# Engineering a Minibinder Against Ribosomal Protein bL25

Target, large ribosomal subunit protein bL25 from Chloroflexota: MAERTVLEVQPRTVMGKATRRLRREGLIPANVYGHKQDPMPIQLDAVIFDRLRRQHAARNIINLRLPDAPEQTALIRHVQHAPTGEVLHVDFTRVSLRERLEVKVPLHFVGEAPGVKIQGGILLHLLDALTVECTAASIVESLDVDITSLEDIDSTLHAKDVKLPNGYKLVTDPEEPIVKVSAPRVELPETAAPEAEAAEEAPAAEETPAPSEESAE

Starting minibinder, 71 residues: DFYLLFMIDFLMDRVFEIYEKGDYEKQKAALALAIMLQYAHRDVREGKISRREGYRRFRRYLRWYEELAAR

Predicted starting complex, target first:
């Protein structure tokens, strides 16, 4: 997990209409919600928050640093703007990076399957994501699946064949197929293919289109 | 890119509505989806994924959101 943005905040005792004074002093009132707790009123520096937003870090997990408490991990829930564009209020939602979550993580298939390239099969993506259990801190954006082991028609990979990071538990049925090489559906048994190839070789030497008898003259 | 970033932001707002109003299981699922949306937003913004891949991920997360909202 990349470094998270830290935002230094202070507890807030100024409420209601008195919060206009905070804004004139360069502070933004905010609340931290979630984790089955009452909302916690805080205040933060407007310049620092604006810099964070310009860097597009406002959508990331943010560590809220408090003077008298451990850092709290949060996501920005809502930013209230005045008509003039200035930030009036920010809502944060507490998150637990250690809480175990079920996540649908996309699969990224890498490599080339010999069963497709060499054997002429069709690659069927039976699942495009796996459901796994992991902590919020360990969530990855995708799981790589190497398909080079799919050498033949009817070769199949299953959910259990996917390499998972430490701390992950597979929730999808381990026997669930995720990708398969299938035979071409429009093609009849191989007996037709060899004869078609032979006929193609014969037509390459074929002179029938060439009996343009005009050239015999 | 700007349009895709806007759509991801919009979907994230919908996910946070579920997080606020849902029961514990919905809140956990919404949190997981919010994090995946943040990764997609970052990767699109930083140009780490192609435009085609960005839209493919967005559609996957939209489907996930629809399943979550229907519960």
């Amino acid at each position: 997990m990349a470094e998270r943005t830290v935002l230094e905040v202070q507890p807030r005792t100024v409420m209601g209409k008195a919060t206009r004074r905070l804004r004139r002093e360069g502070l933004i009132p905010a609340n931290v919600y979630g984790h089955k707790q009452d909302p916690m009123p805080i205040q933060l520096d407007a310049v620092i928050f604006d810099r964070l937003r310009r860097q597009h870090a406002a959508r990331n997990i943010i560590n809220l640093r408090l003077p008298d408490a451990p850092e709290q991990t949060a996501l920005i829930r809502h930013v209230q703007h005045a008509p003039t564009g200035e930030v009036l209020h920010v809502d944060f939602t507490r998150v637990s990076l250690r809480e175990r979550l079920e996540v649908k993580v996309p699969l990224h298939f890498v490599g080339e399957a010999p069963g497709v390239k060499i054997q002429g099969g069709i690659l069927l993506h039976l699942l495009d994501a796996l459901t796994v259990e992991c902590t919020a801190a360990s969530i990855v954006e995708s799981l790589d699946v190497d398909i080079t082991s799919l050498e033949d028609i009817d070769s199949t990979l299953h959910a259990k064949d996917v390499k998972l990071p430490n701390g992950y538990k597979l929730v999808t049925d381990p026997e669930e197929p995720i990708v398969k090489v299938s035979a071409p559906r429009v093609e009849l048994p191989e007996t037709a293919a060899p004869e078609a190839e032979a006929a193609e070789e014969a037509p390459a030497a074929e002179e029938t289109p060439a009996p343009s008898e005009e050239s015999a003259e | 890119d700007f349009y895709l970033l806007f759509m991801i932001d919009f979907l994230m707002d919908r996910v946070f509505e579920i997080y606020e109003k849902g029961d514990y299981e919905k809140q956990k699922a919404a949190l997981a989806l919010a994090i995946m949306l943040q990764y997609a937003h970052r990767d699109v913004r930083e140009g780490k994924i192609s435009r085609r891949e960005g839209y493919r991920r967005f559609r996957r997360y939209l489907r996930w959101y629809e399943e979550l909202a229907a519960r």

The binder's second helix lay along a nonpolar target surface that included I61, V95, L101, V103, P106, A136 and I139. Its first helix reached target L75 and R77, and its third reached target K104. The target's acidic E99 and E141 flanked the site. All structures and binding outcomes were computed predictions, not experimental measurements. Every mutation was made in the binder, and each variant was compared with the current lead, initially the starting design.

## 1. E20L

Binder E20, in helix 1, had no stable target contact. The predicted effect of E20L was that binding became neither stronger nor weaker. The leucine lay against target Y33, G34 and T93 and formed a backbone hydrogen bond with target K36. These contacts brought no evident benefit, and the mutation was dropped.

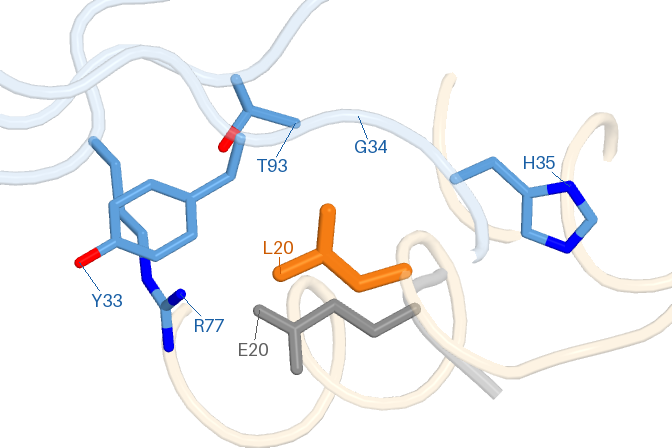
E20L near target Y33, G34 and T93, with the old side chain gray, the new one orange and target residues blue. These views use one predicted model apiece and draw its polar contacts as dashes; the text follows the consensus of the predictions, so the two can differ.

## 2. M36F+R45S

In helix 2, M36 touched target V103, P106 and E141, while binder R45 had no regular partner. The variant's predicted grip neither tightened nor loosened, and it was set aside. Phenylalanine additionally reached target V105 and I139, but losses elsewhere, including the salt bridge from binder R60 to target D128, may have offset this.

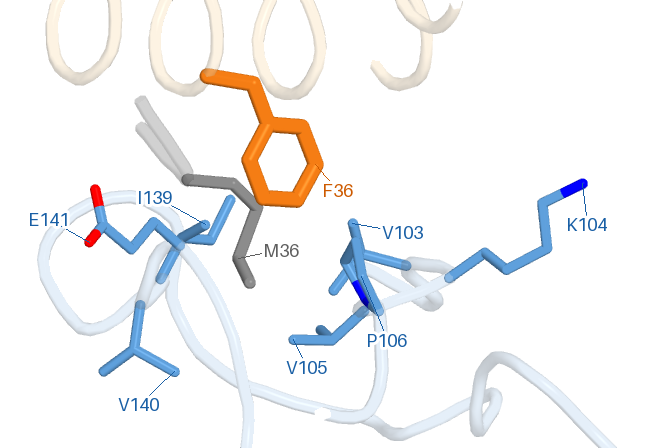
M36F beside target V103, V105, P106, I139 and E141.

## 3. E20Q+D43H

Binder E20 was unengaged, and D43, in helix 2, sat near the like charge of target E141. With E20Q+D43H installed, the design was predicted to be an equivalent binder. Position 20 gained a backbone hydrogen bond to target H35, and the new histidine hydrogen-bonded to target E141. Removing the repulsion was apparently insufficient in this combination, and neither mutation was kept.

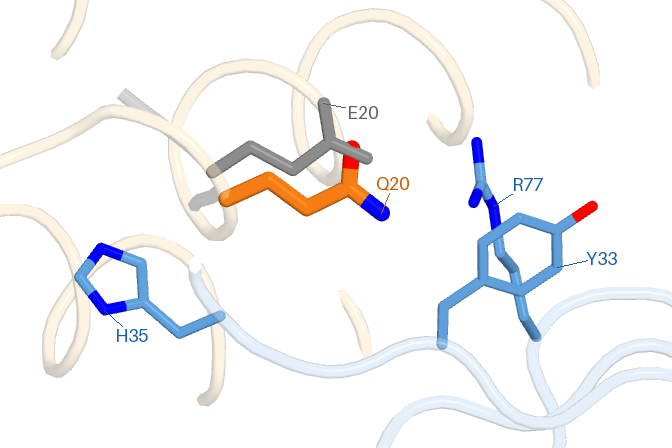
E20Q near target Y33, H35 and R77.

## 4. A32K

A32, in helix 2, rested against target L101 and V103. Upon A32K, the modelled complex formed far less readily. No reliable binding arrangement emerged, plausibly because a long, charged side chain could not fit this close, nonpolar spot. Alanine stayed.

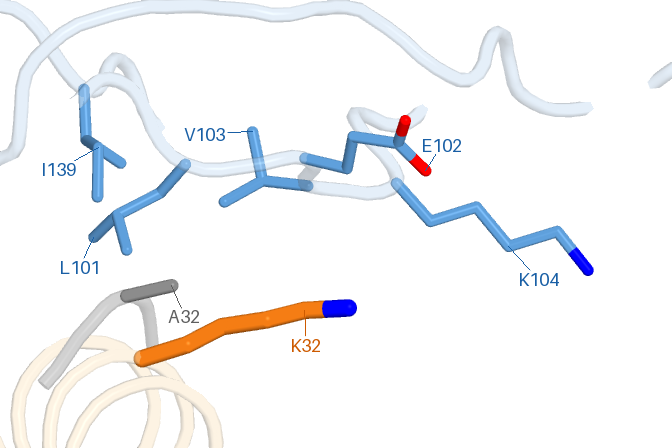
A32K with target L101, V103 and K104.

## 5. A32G

A32G removed the methyl group that met target L101 and V103. Its expected effect was to leave binding unchanged. Glycine only grazed target E102 and V103, while binder K28 gained a salt bridge to target E133. The methyl seemed dispensable, but the starting design remained the current lead.

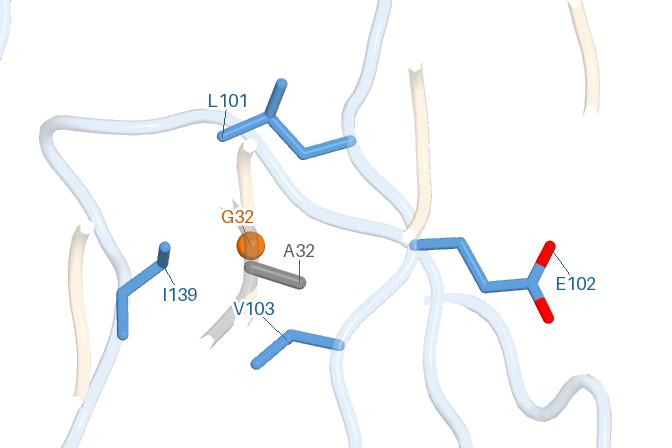
A32G opposite target L101, E102 and V103.

## 6. E17D+D43K

E17, in helix 1, lacked a lasting contact, and binder D43 faced target E141. The predicted grip of this variant tightened, making it the current lead. D17 formed a salt bridge with target R77, and K43 formed another with target E141. Charge complementarity probably helped, although neither mutation was tested alone.

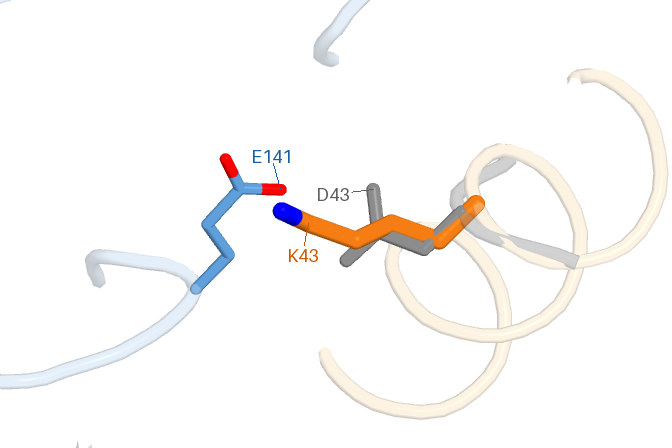
D43K beside target E141.

## 7. G22N

The backbone of G22, in a binder loop, hydrogen-bonded to target H35. With G22N installed, the design was predicted to be an inferior binder and was discarded. Asparagine lost that bond and merely brushed target K36. Glycine's conformational freedom may have let the loop approach the target.

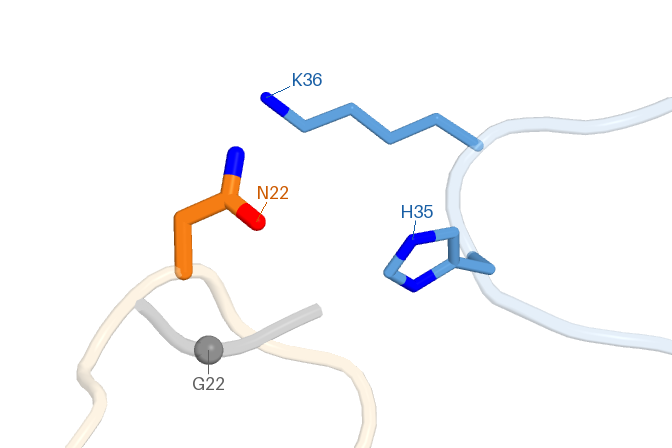
G22N near target H35 and K36.

## 8. F16L+Y39F

F16, in helix 1, contacted target L75, R77 and T93. Y39, in helix 2, touched target A58, I139, V140 and E141 and hydrogen-bonded to the I139 backbone. Upon F16L+Y39F, the complex was predicted to form more readily, and this variant became the current lead.

L16 retained only target R77, while F39 lost the hydrogen bond but reached target M1 and A2. The binder shifted: its D9 and D13 formed salt bridges with target R59 and R77, respectively, and its M12 met R59. This repositioning may have outweighed the lost packing.

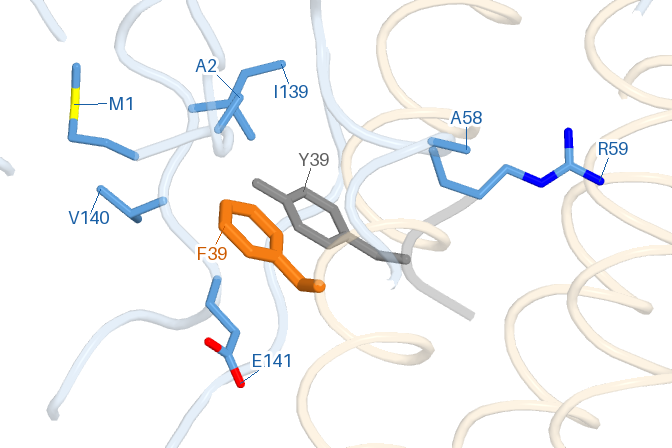
Y39F among target M1, A2, I139, V140 and E141.

## 9. I35W

I35, in helix 2, nestled among target A2, I61, A136 and I139. I35W was predicted to give much weaker binding, so it was rejected. Tryptophan kept only target I61 and I139, and binder M12 and Q38 lost packing against target R59. The indole was probably too bulky for the site.

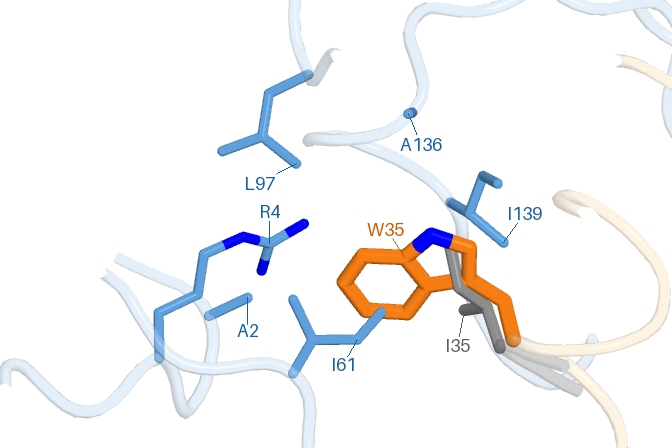
I35W among target A2, I61, A136 and I139.

## 10. L16F+K43D

Before these two reversions, L16 touched target R77 and K43 paired with target E141. The variant's computed grip loosened, and the current lead stood. Phenylalanine regained target L75 and T93, but the binder moved, breaking the salt bridges of its D9 and D17. Aspartate again faced the like charge of E141. Either mutation could have been responsible.

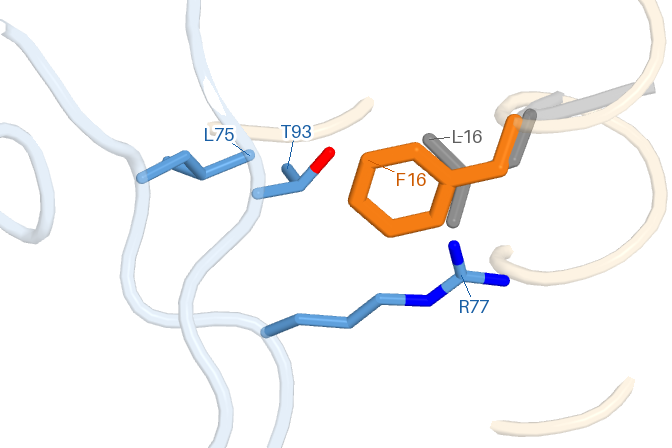
L16F against target L75, R77 and T93.

## 11. F39Y

Binder F39 touched target M1, A2, I139, V140 and E141. With F39Y installed, the design was expected to be an equivalent binder. Tyrosine preserved the packing and added hydrogen bonds to the target backbone at M1, A2 and I139, perhaps only repaying the cost of desolvating its hydroxyl. F39 stayed, but the result pointed to F16L as the main contributor in variant 8.

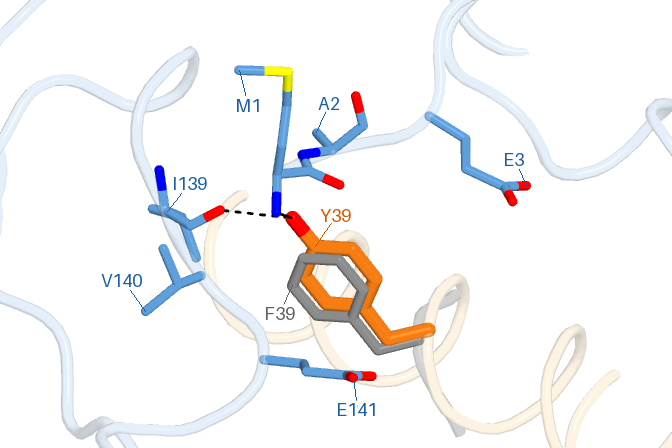
F39Y near target M1, A2 and I139.

## 12. D9T+D13T

In helix 1, D9 and D13 formed salt bridges with target R59 and R77, respectively. Upon D9T+D13T, the modelled complex formed less readily. The binder shifted, leaving T9 unengaged and T13 scarcely reaching target R77. At least one of the charge pairs probably anchored the helix, and both aspartates were retained.

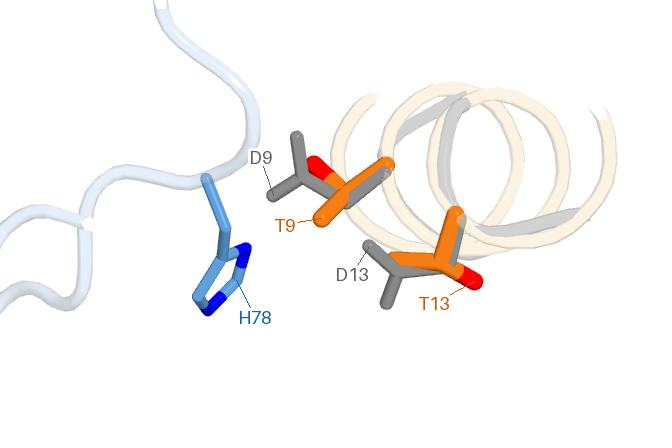
D9T+D13T with target H78.

## 13. A32Q

In the current lead, A32 touched target V103. The predicted effect of A32Q was weaker binding, and it was dropped. Glutamine reached target I139 and hydrogen-bonded to the target K104 backbone, yet binder M36, Q38 and W64 each lost a contact. Taken with the lysine and glycine results, this suggested a size limit.

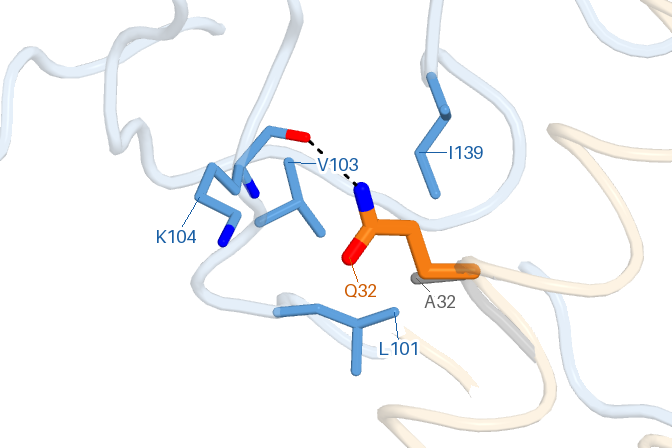
A32Q beside target V103, K104 and I139.

## 14. Q38Y

Q38, in helix 2, lay against target R59 and N60 and hydrogen-bonded to the backbones of target E3 and R59. The predicted grip of the Q38Y variant loosened. Tyrosine kept the packing and the E3 bond but lost the R59 bond. Glutamine, whose amide may better bridge both segments, remained.

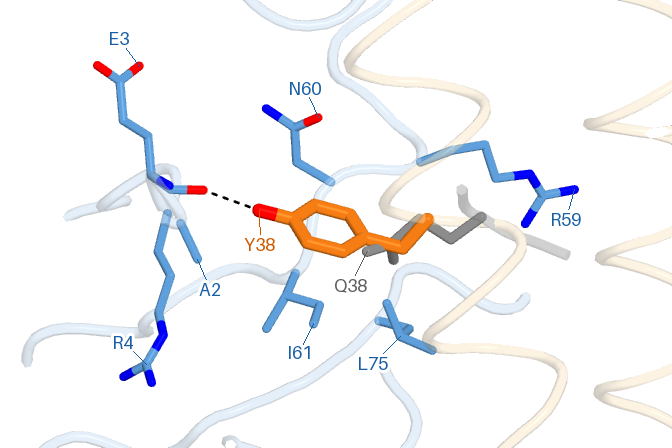
Q38Y near target E3, R59 and N60.

## 15. D9N+I35H

Binder D9 paired with target R59, and binder I35 contacted target A2, I61, A136 and I139. With both mutations installed, the design was predicted to be a far inferior binder and was rejected. N9 had no stable partner, histidine kept only target I61 and I139, and the binder shifted. Lost charge and polarity in a nonpolar site were both plausible causes.

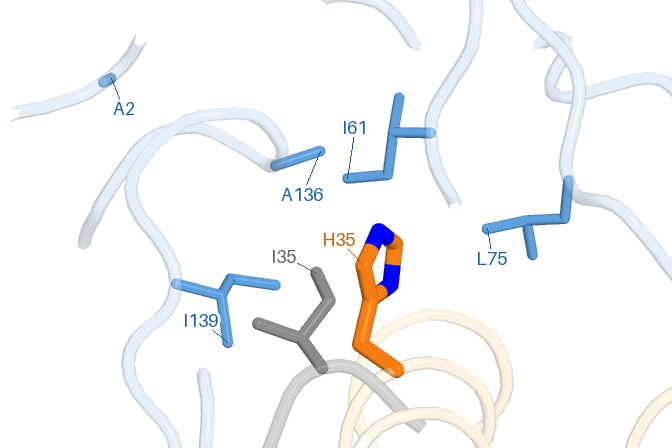
I35H among target A2, I61, A136 and I139.

## 16. F58Y

F58, in helix 3, made no persistent target contact. Upon F58Y, the complex was predicted to form as readily as before. Tyrosine made none either, which probably explained the indifference, and it was not adopted.

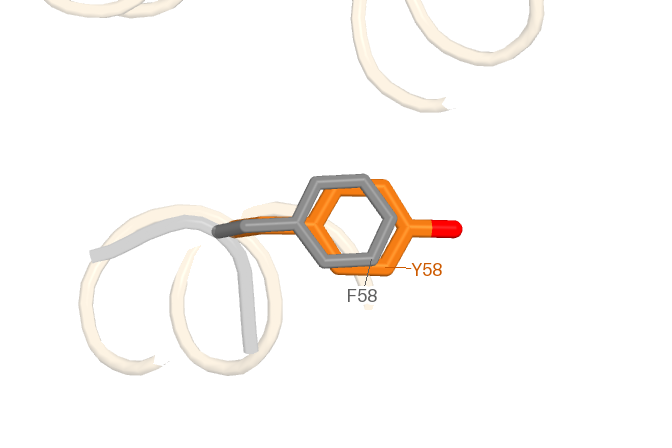
F58Y, with no target residue near enough to draw.

## 17. Y24R

Y24, in helix 2, leaned on target E99 and hydrogen-bonded to it. The predicted effect of Y24R was stronger binding, and the variant became the current lead. Arginine formed a salt bridge with E99, suggesting that a positive charge suited this acidic loop residue better than a neutral donor.

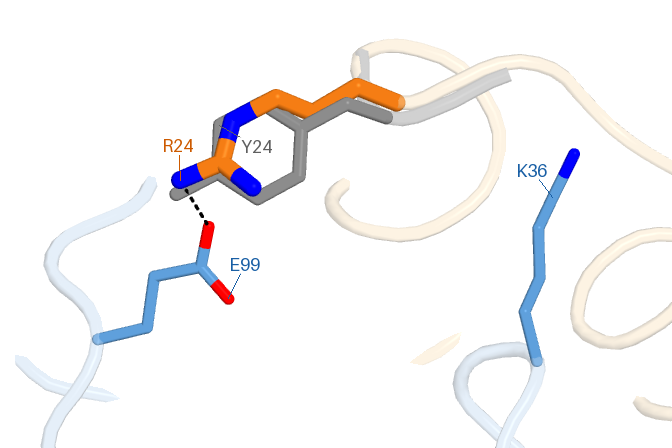
Y24R near target K36 and E99.

## What the target wanted

The best design carried F16L+E17D+Y24R+Y39F+D43K and was predicted to bind far better than the starting design.

Final sequence: DFYLLFMIDFLMDRVLDIYEKGDREKQKAALALAIMLQFAHRKVREGKISRREGYRRFRRYLRWYEELAAR

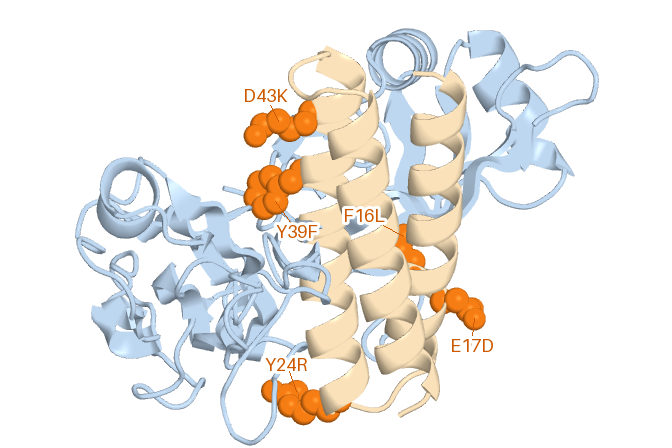
The final complex, with the target pale blue, the binder pale orange and the mutated side chains as orange spheres.

The predictions favored a closely fitted nonpolar center on binder helix 2: isoleucine at 35 against target I61, A136 and I139, a small residue at 32, and phenylalanine or tyrosine at 39. They also favored glutamine at 38 for bonding to the target backbone, glycine in the loop at 22, and leucine over phenylalanine at 16.

Around this center, they favored complementary charges: acidic residues at binder positions 9, 13 and 17 facing target R59 and R77, and basic residues at 24 and 43 facing target E99 and E141. Of these, only position 24 was tested alone. The predictions argued against long side chains at 32, bulky rings at 35 or 38, and stripping charge from helix 1. Extra contacts at one position were no guarantee of better predicted binding, especially when others were lost.